An acidic protein surface poses a double problem for a binder: its carboxylates are comfortable in water, and the nonpolar groups between them have to be reached past those charges. The target here was adrenal ferredoxin from Amniota, a small iron-sulfur electron carrier. Its site combined a loop rich in glycine, alanine and cysteine with a helix on which aspartate and glutamate sat beside methionine and leucine. Every structure and every effect on binding described here was predicted by computation, not measured.

Target sequence: SSEDKITVHFINRDGDKLTAEGKVGDSLLDVVVDKNLDIDGFGACEGTLACSTCHLIFEDHIFEKLDAITDEEMDMLDLAYGLTETSRLGCQICLKKCMNNMTVRVPEAVADARQSIDMSKNS

Starting binder sequence: NEKRRERILMIIISHIRIRELRIELKRLYNIIINSGGGSKKAIREYFKTIKRIKNFKKVIKILIKMLAQ

Co-folded model of the target and the binder:
């Protein structure tokens, strides 16, 4: 039904805003996959907690309302590049009504960070 | 493809992490022995480290299974 629809804004690595609609109960991975959002390498383990490629950065007021992180998620999240205090793995975050119109950020990839450093050294 | 590449990378990272955690287990074991079992903190960290190793072994199994498909 339309009353269960949740809009999410993903800020991609290049700064592009990707807006998608999911339903209450969908994971953020479900949203990215079902709507074919162009986020390179996102969800490589298909939500099995065997990667950190669904790492997303949340707004403070949303982060405070998220379900408690499990030890298994924490182990994988600790391997993520660009970790922040409001970081979680998107496959573990299911949409709630309070998340409507929230913005999440896709963190910088390790390869992109190294590429930027190489350019500065080449001067 | 990019997902296959990420899966392979995570297997490698997980093996490296397990090696690091085994080194940490040896360090914690020595603390426990040198304290005669009196360091409750070291005992807790020892078993937490064992749990972490088991988790990364599970990660490797999942990813190998996905790559075999």
């Amino acid at each position: 039904s339309s009353e269960d629809k949740i809009t999410v804004h993903f800020i991609n690595r290049d700064g592009d805003k990707l807006t998608a609609e999911g339903k209450v109960g969908d994971s953020l991975l479900d949203v990215v996959v079902d709507k074919n959002l162009d986020i390179d390498g996102f969800g490589a383990c298909e939500g099995t907690l065997a990667c950190s490629t669904c790492h997303l950065i949340f707004e403070d007021h949303i982060f405070e309302k998220l379900d408690a992180i499990t030890d298994e998620e924490m182990d994988m999240l600790d391997l993520a590049y660009g970790l922040t205090e409001t970081s979680r793995l998107g496959c573990q975050i299911c949409l709630k009504k309070c998340m409507n119109n929230m913005t999440v950020r896709v963190p910088e990839a390790v390869a992109d960070a190294r590429q930027s450093i190489d350019m500065s050294k080449n001067s | 493809n990019e997902k296959r590449r990420e899966r392979i990378l995570m297997i490698i990272i997980s093996h490296i992490r397990i090696r690091e955690l085994r080194i940490e287990l040896k360090r914690l074991y020595n603390i426990i022995i040198n304290s005669g079992g009196g360091s409750k903190k070291a005992i807790r960290e020892y078993f937490k480290t064992i749990k972490r190793i088991k988790n990364f072994k599970k990660v490797i199994k999942i990813l190998i299974k996905m790559l075999a498909q």

The starting design, a 69-residue minibinder, met the target with two helices. From the first, R7 formed a salt bridge with target E46, and M10 lay against target C51 and M76. From the second, F56 rested on target D75, M76 and L79, while V59, I62 and L63 gathered around target A50. Each trial made one or more swaps in the incumbent, meaning the best design up to that point, and was compared with it. Swaps always refer to binder residues.

Trial 1 made the swap M10Y in the first helix, and the variant scored above the incumbent. Methionine had touched target C51 and M76. Tyrosine kept both, extended to target S52, T53 and L79, and formed a hydrogen bond with S52. Its broad ring probably helped by spanning the target's loop and helix, with the hydroxyl supplying a polar anchor. M10Y was carried forward.

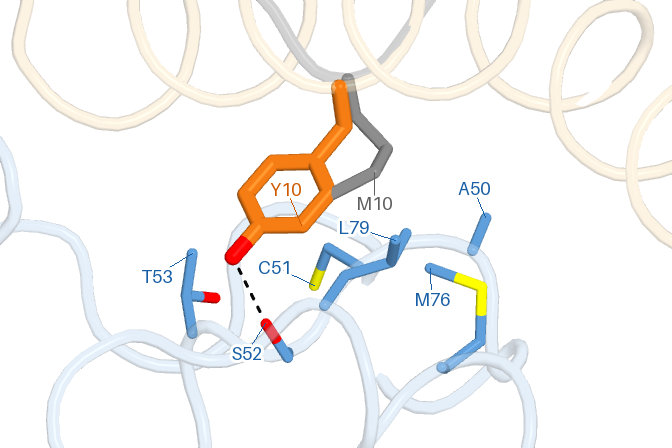
M10Y among target A50, C51, S52, T53, M76 and L79, with the old side chain in gray, the new one in orange and target residues in blue. Dashes in these pictures mark polar contacts in a single prediction; only those that persist from model to model count as bonds in the text.

Trial 2 tested V59E in the second helix, and the predicted effect was strongly negative. Valine had nestled against target A50 and M76. The variant could not be placed reliably on the target, so its contacts were unknown. A likely cause was the cost of taking a carboxylate out of water and setting it against nonpolar side chains.

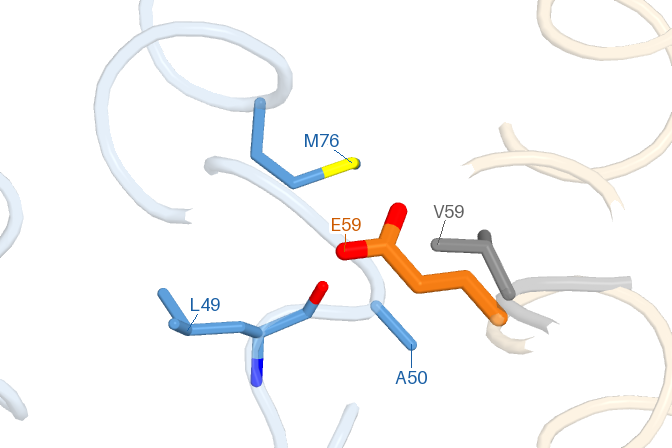
V59E near target L49, A50 and M76, with the variant superimposed on the incumbent's pose.

Trial 3 combined Y10S with F56Y and scored below the incumbent. Serine gave up the tyrosine's wide footprint for a hydrogen bond to the backbone of target A50. Y56 retained the phenylalanine's contacts with target D75, M76 and L79 and added a hydrogen bond to the D75 backbone, while binder R17 gained a salt bridge with target D78. The new polar contacts may have been too little to replace the ring at position 10, but the two swaps could not be judged separately.

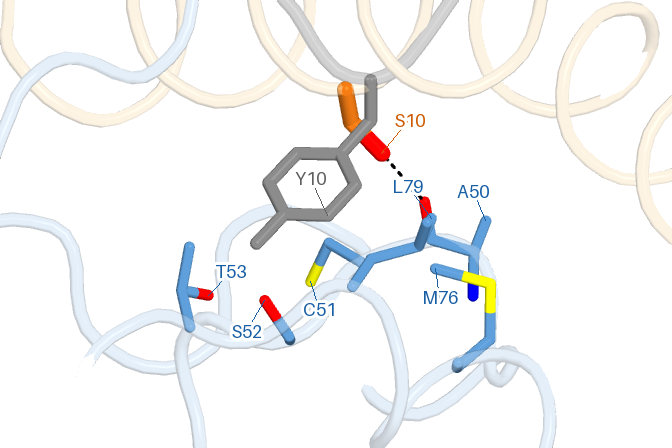
Y10S with target A50, C51, S52, T53, M76 and L79.

In trial 4, Y10I scored far below the incumbent. Of the tyrosine's partners, isoleucine reached only target C51, and binder F56 also lost touch with target M76. Being hydrophobic was apparently not enough at this position, since a short, branched side chain could neither stretch across to the target's helix nor hydrogen-bond to S52.

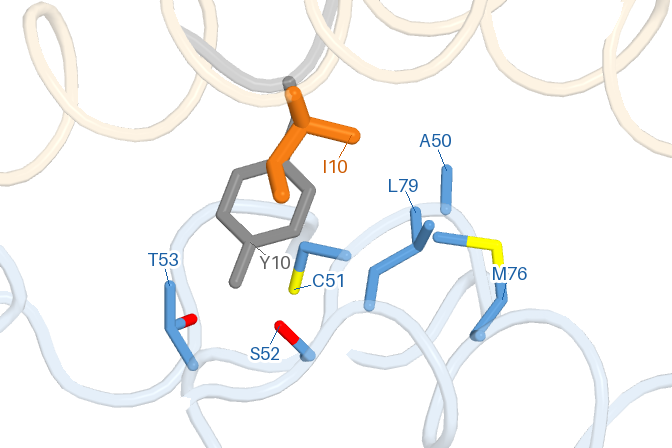
Y10I beside target C51, S52, T53, M76 and L79.

Trial 5 paired E2Q with N55G, for a large negative predicted effect. In the incumbent, E2 had only grazed target D40 and G41, whereas N55 had made a hydrogen bond to target D75. No dependable bound arrangement emerged for the variant. Glycine removes that hydrogen-bonding side chain and tends to destabilize helices, which made N55G a plausible culprit, although neither swap was tested alone.

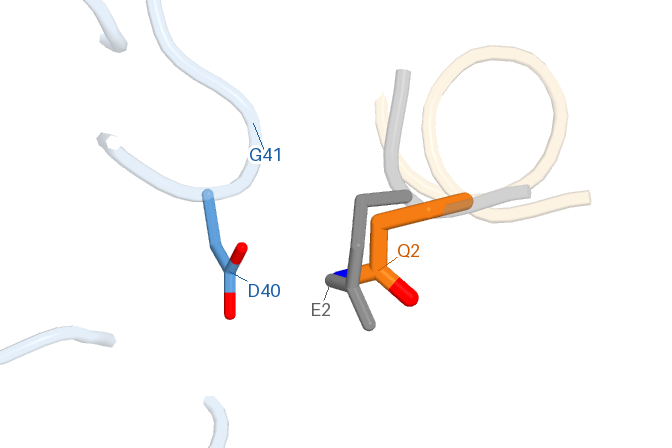
E2Q near target D40 and G41, with the variant overlaid on the incumbent's pose.

Trial 6 enlarged an aromatic residue of the second helix with F56W, which scored below the incumbent. Tryptophan met the same target residues as phenylalanine: D75, M76 and L79. Next door, however, binder N55 lost its hydrogen bond to D75, though Y10 gained one to the backbone of target S52. The larger ring may have disturbed its neighbors without finding any new partner of its own.

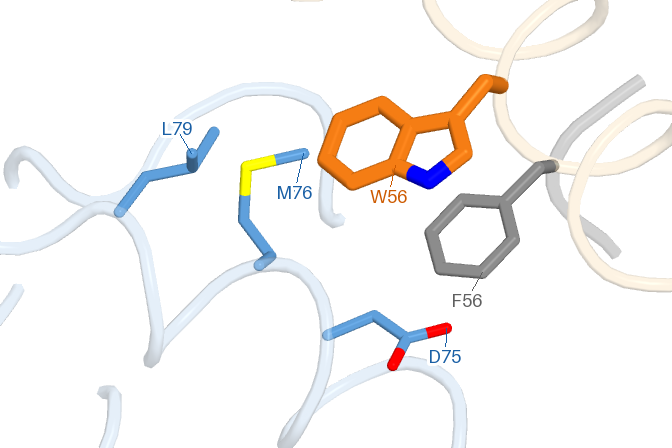
F56W against target D75, M76 and L79.

The predicted effect of Y10E, in trial 7, was strongly negative. The tyrosine that had linked the target's loop and helix was gone, and the modelling yielded no trustworthy position for the binder. Glutamate presumably suited this spot poorly because it offered little nonpolar surface to target M76 and L79 and brought negative charge to an already acidic site.

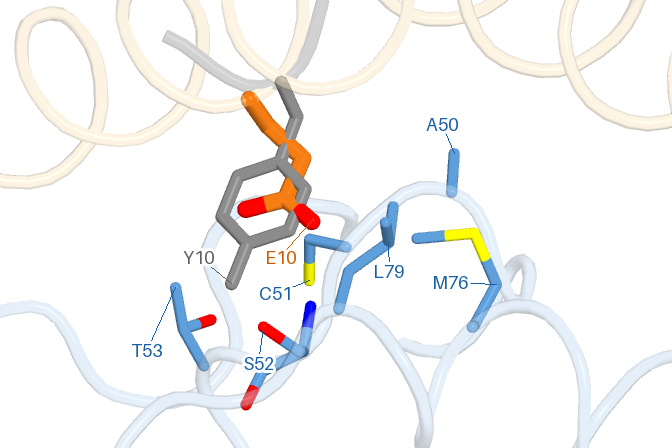
Y10E with target A50, C51, S52, T53, M76 and L79.

Trial 8 introduced K51R and K54D together in the second helix, and the predicted effect was positive. K51 had paired with target D71 in the starting model but held no steady contact in the incumbent. Arginine lay against D71 and formed salt bridges with target D71, E72 and D75, as suits a wide guanidinium group facing clustered carboxylates. Position 54 had no lasting contact before or after. The contacts pointed to K51R, but a contribution from K54D could not be excluded. Both swaps entered the incumbent.

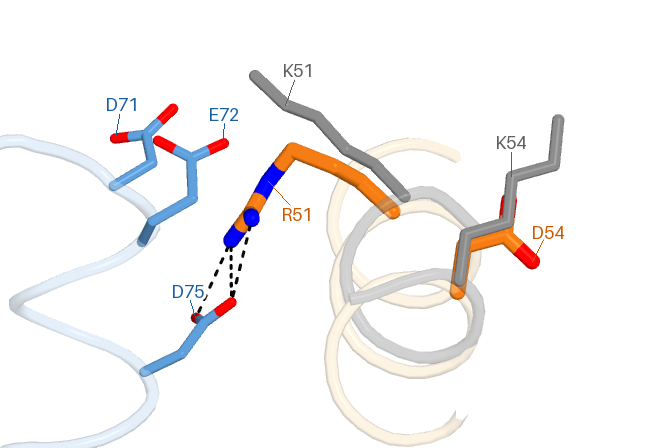
K51R and K54D, shown with target D71, E72 and D75.

In trial 9, K3R in the first helix scored about level with the incumbent. Lysine had leaned on target G41 and A44. Arginine kept A44 and exchanged the G41 contact for a hydrogen bond to the backbone of target F42. It found no carboxylate partner here, and the exchange seemed to be an even one. K3 was retained.

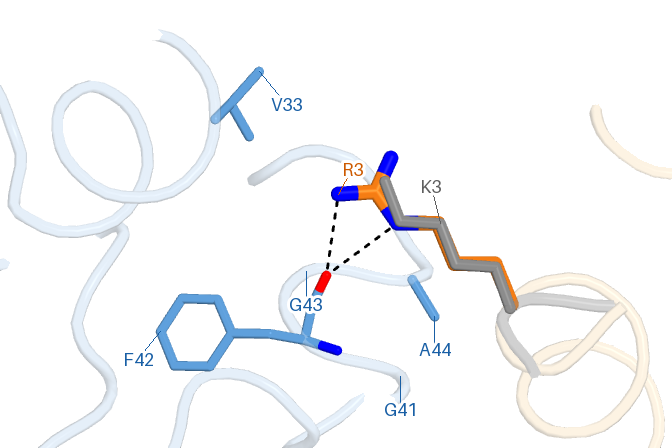
K3R near target V33, G41, F42, G43 and A44.

Trial 10 applied Y10E to the incumbent that now carried R51 and D54, and the variant scored far below it. This time contacts could be read: glutamate touched target C51 and M76 but missed S52, T53 and L79, and the hydrogen bond to S52 disappeared. Binder V59 also came away from M76. The model suggested a charge lodged in largely nonpolar surroundings with nothing to compensate it.

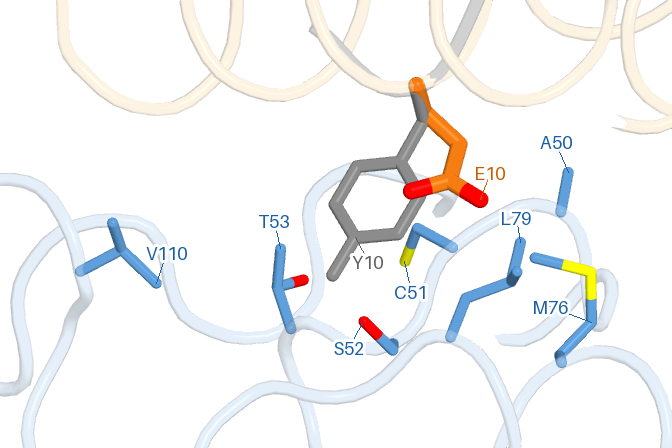
Y10E among target C51, S52, T53, M76, L79 and V110.

Trial 11 tried K3M, with an essentially neutral predicted effect. Methionine preserved the lysine's contacts with target G41 and A44 and added G43. Since lysine, arginine and methionine fared alike, position 3 probably contributed by laying a long side chain along the loop, with charge mattering little. The incumbent stayed as it was.

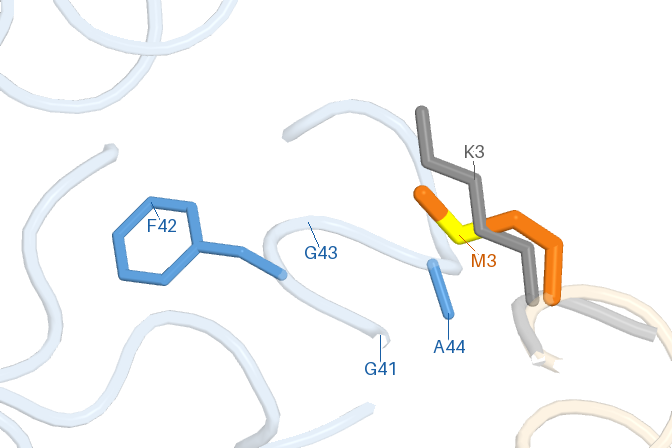
K3M alongside target G41, F42, G43 and A44.

F56K, the swap in trial 12, scored far below the incumbent. Phenylalanine had covered target M76 and L79 as well as D75, and the lysine variant had no reliable placement. A positive charge might seem attractive so close to an aspartate, but the likelier need here was a ring of the right size against the nonpolar face of the target's helix.

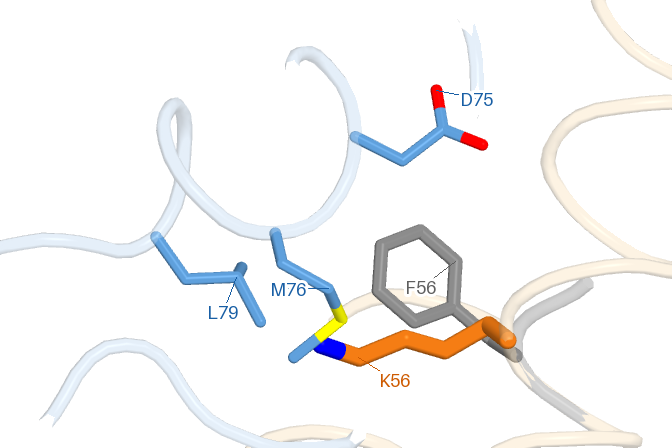
F56K near target D75, M76 and L79, with the variant superimposed on the incumbent's pose.

Trial 13 reversed a charge at the start of the first helix with E2R, and it scored above the incumbent. Glutamate had sat against target D40, acid beside acid. Arginine contacted D40 and G41 and made salt bridges with target D40 and D112, while binder L9 gained a contact with target A111. The new side chain also came near the positive charge of target R13, but the attractions apparently outweighed that repulsion. E2R was carried forward.

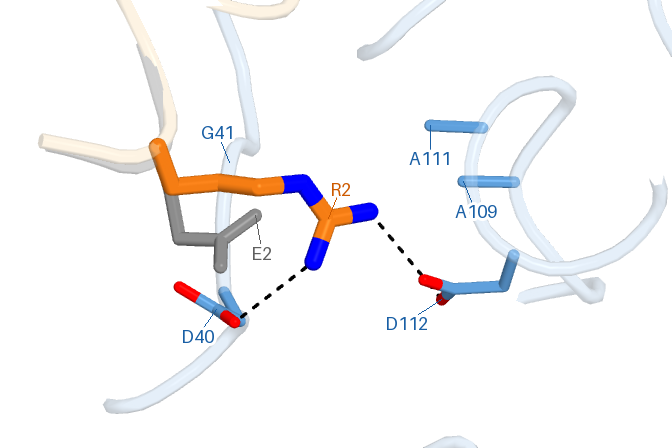
E2R with target D40, G41, A109, A111 and D112.

For R52W in trial 14, the predicted effect was large and negative. Tryptophan still touched target D75 from the second helix but could not reproduce the arginine's salt bridge. Changes spread to the first helix, where R7 lost its salt bridge with target E46, E6 left target A44, and L9 left target A111. A new hydrogen bond from Y10 to the backbone of target S52 and a salt bridge from binder R17 to D75 did not make up the difference. The bulky ring may have shifted the way the whole binder sat.

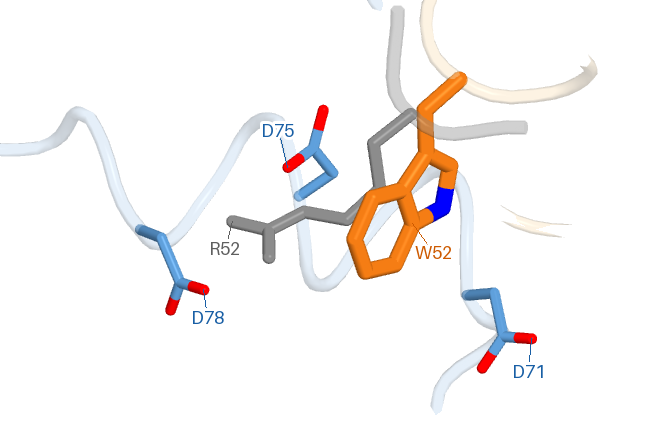
R52W beside target D71, D75 and D78.

Trial 15 put lysine at the same position, and R52K scored about the same as the incumbent. The salt bridge with target D75 dwindled to a faint contact, so that bridge seemed dispensable. By inference, the trouble with tryptophan had come more from its bulk or its lack of charge than from breaking one particular ion pair. R52 remained.

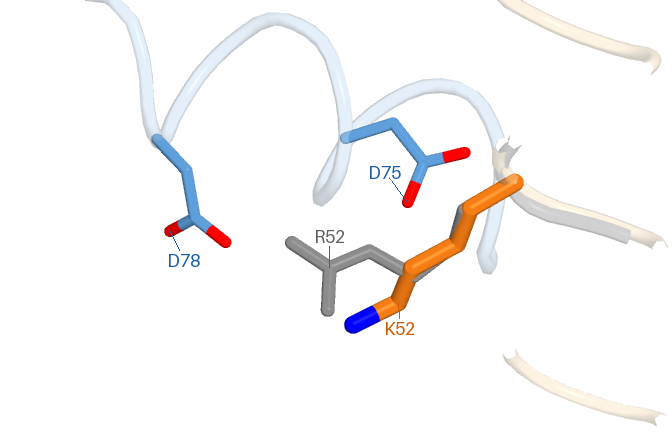
R52K beside target D75 and D78.

With Y10V, trial 16 scored far below the incumbent. Valine, like isoleucine, reached only target C51. Elsewhere, binder E6, L9 and F56 lost their contacts with target A44, A111 and D75, respectively. Size alone did not explain the severity, because the variant with the still smaller serine had fallen less, albeit with a second swap and against an earlier incumbent. Branching close to the backbone may have been an added handicap.

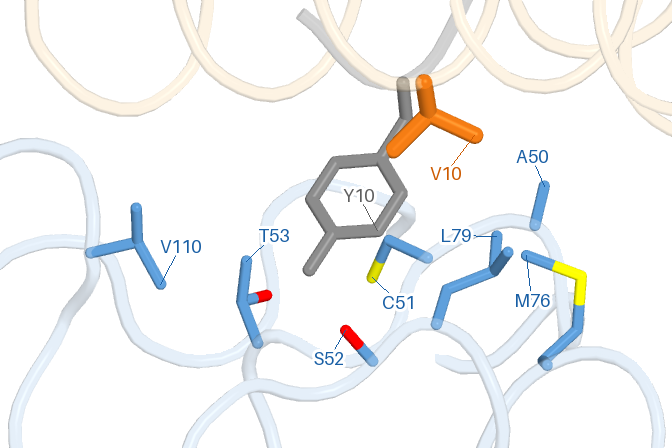
Y10V among target C51, S52, T53, M76, L79 and V110.

Trial 17 made the swap L63K toward the end of the second helix, and its predicted effect was sharply negative. Leucine had rested on target A50, and with lysine there the binder's placement became uncertain. An alanine methyl group offers nothing to stabilize a charge. Taken with V59E, the result suggested that the patch around A50 needed nonpolar cover, despite the target's overall acidity.

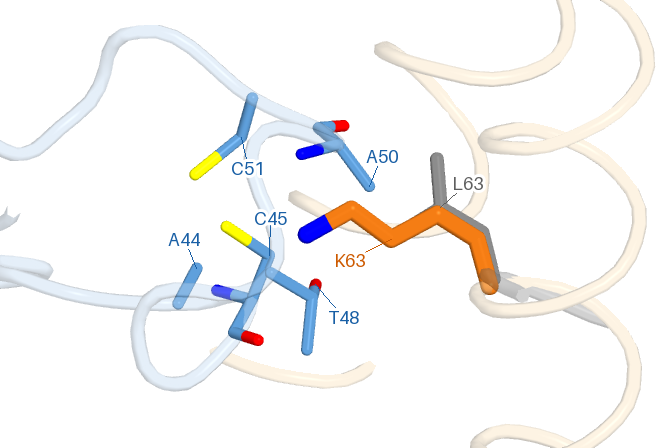
L63K near target A44, C45, T48, A50 and C51, with the variant overlaid on the incumbent's pose.

Trial 18 tested Y10E with R2 now in place, and the variant scored far below the incumbent. Glutamate again held only target C51 and M76. Binder R51 lost its salt bridges with target D71 and E72, and E6 lost target A44, although binder R17 picked up a salt bridge with target D78 and a contact with L79. Better charge pairing elsewhere evidently could not offset an acid in place of the tyrosine.

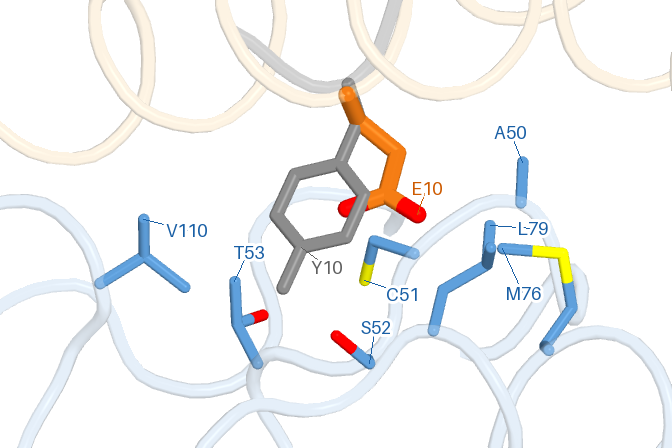
Y10E shown with target A50, C51, S52, T53, M76, L79 and V110.

The best design overall was the one from trial 13, carrying E2R, M10Y, K51R and K54D. It scored far above the starting design, and its interface was predicted with confidence.

Final binder sequence: NRKRRERILYIIISHIRIRELRIELKRLYNIIINSGGGSKKAIREYFKTIRRIDNFKKVIKILIKMLAQ

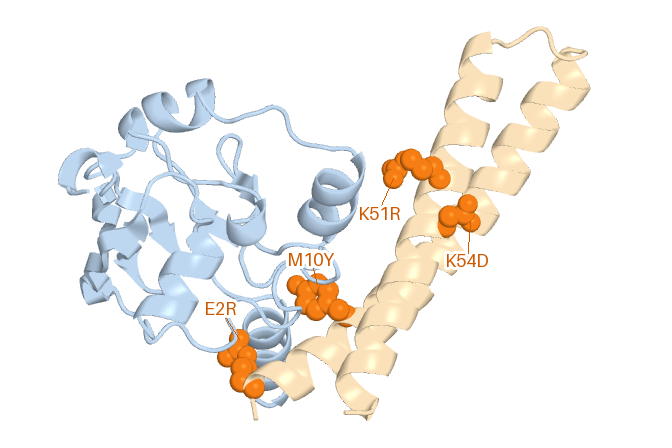
The whole final complex, with the target in pale blue, the binder in pale orange and the side chains from E2R, M10Y, K51R and K54D as orange spheres.

Against this target, the predictions favored an uncharged, partly aromatic center bordered by positive side chains. Binder position 10 did best with tyrosine, which reached from target C51, S52 and T53 to M76 and L79 and hydrogen-bonded to S52. Position 56 did best with phenylalanine, and V59 and L63 supplied nonpolar cover for target A50. At the border, the favored design had arginine at position 2, facing target D40 and D112, and at position 51, facing target D71, E72 and D75, though the latter was tested only together with K54D. It also kept the links from R7 to target E46 and from N55 to target D75. Position 52 accepted arginine or lysine, and position 3 accepted lysine, arginine or methionine.

The predictions disfavored acidic or short, branched residues at position 10, tryptophan at 52 or 56, and possibly glycine at 55. They also weighed heavily against the charged residues tried at 56, 59 and 63. Added positive charge was expected to help binding where it met the target's carboxylates, and to hurt where it replaced the cover over a nonpolar patch.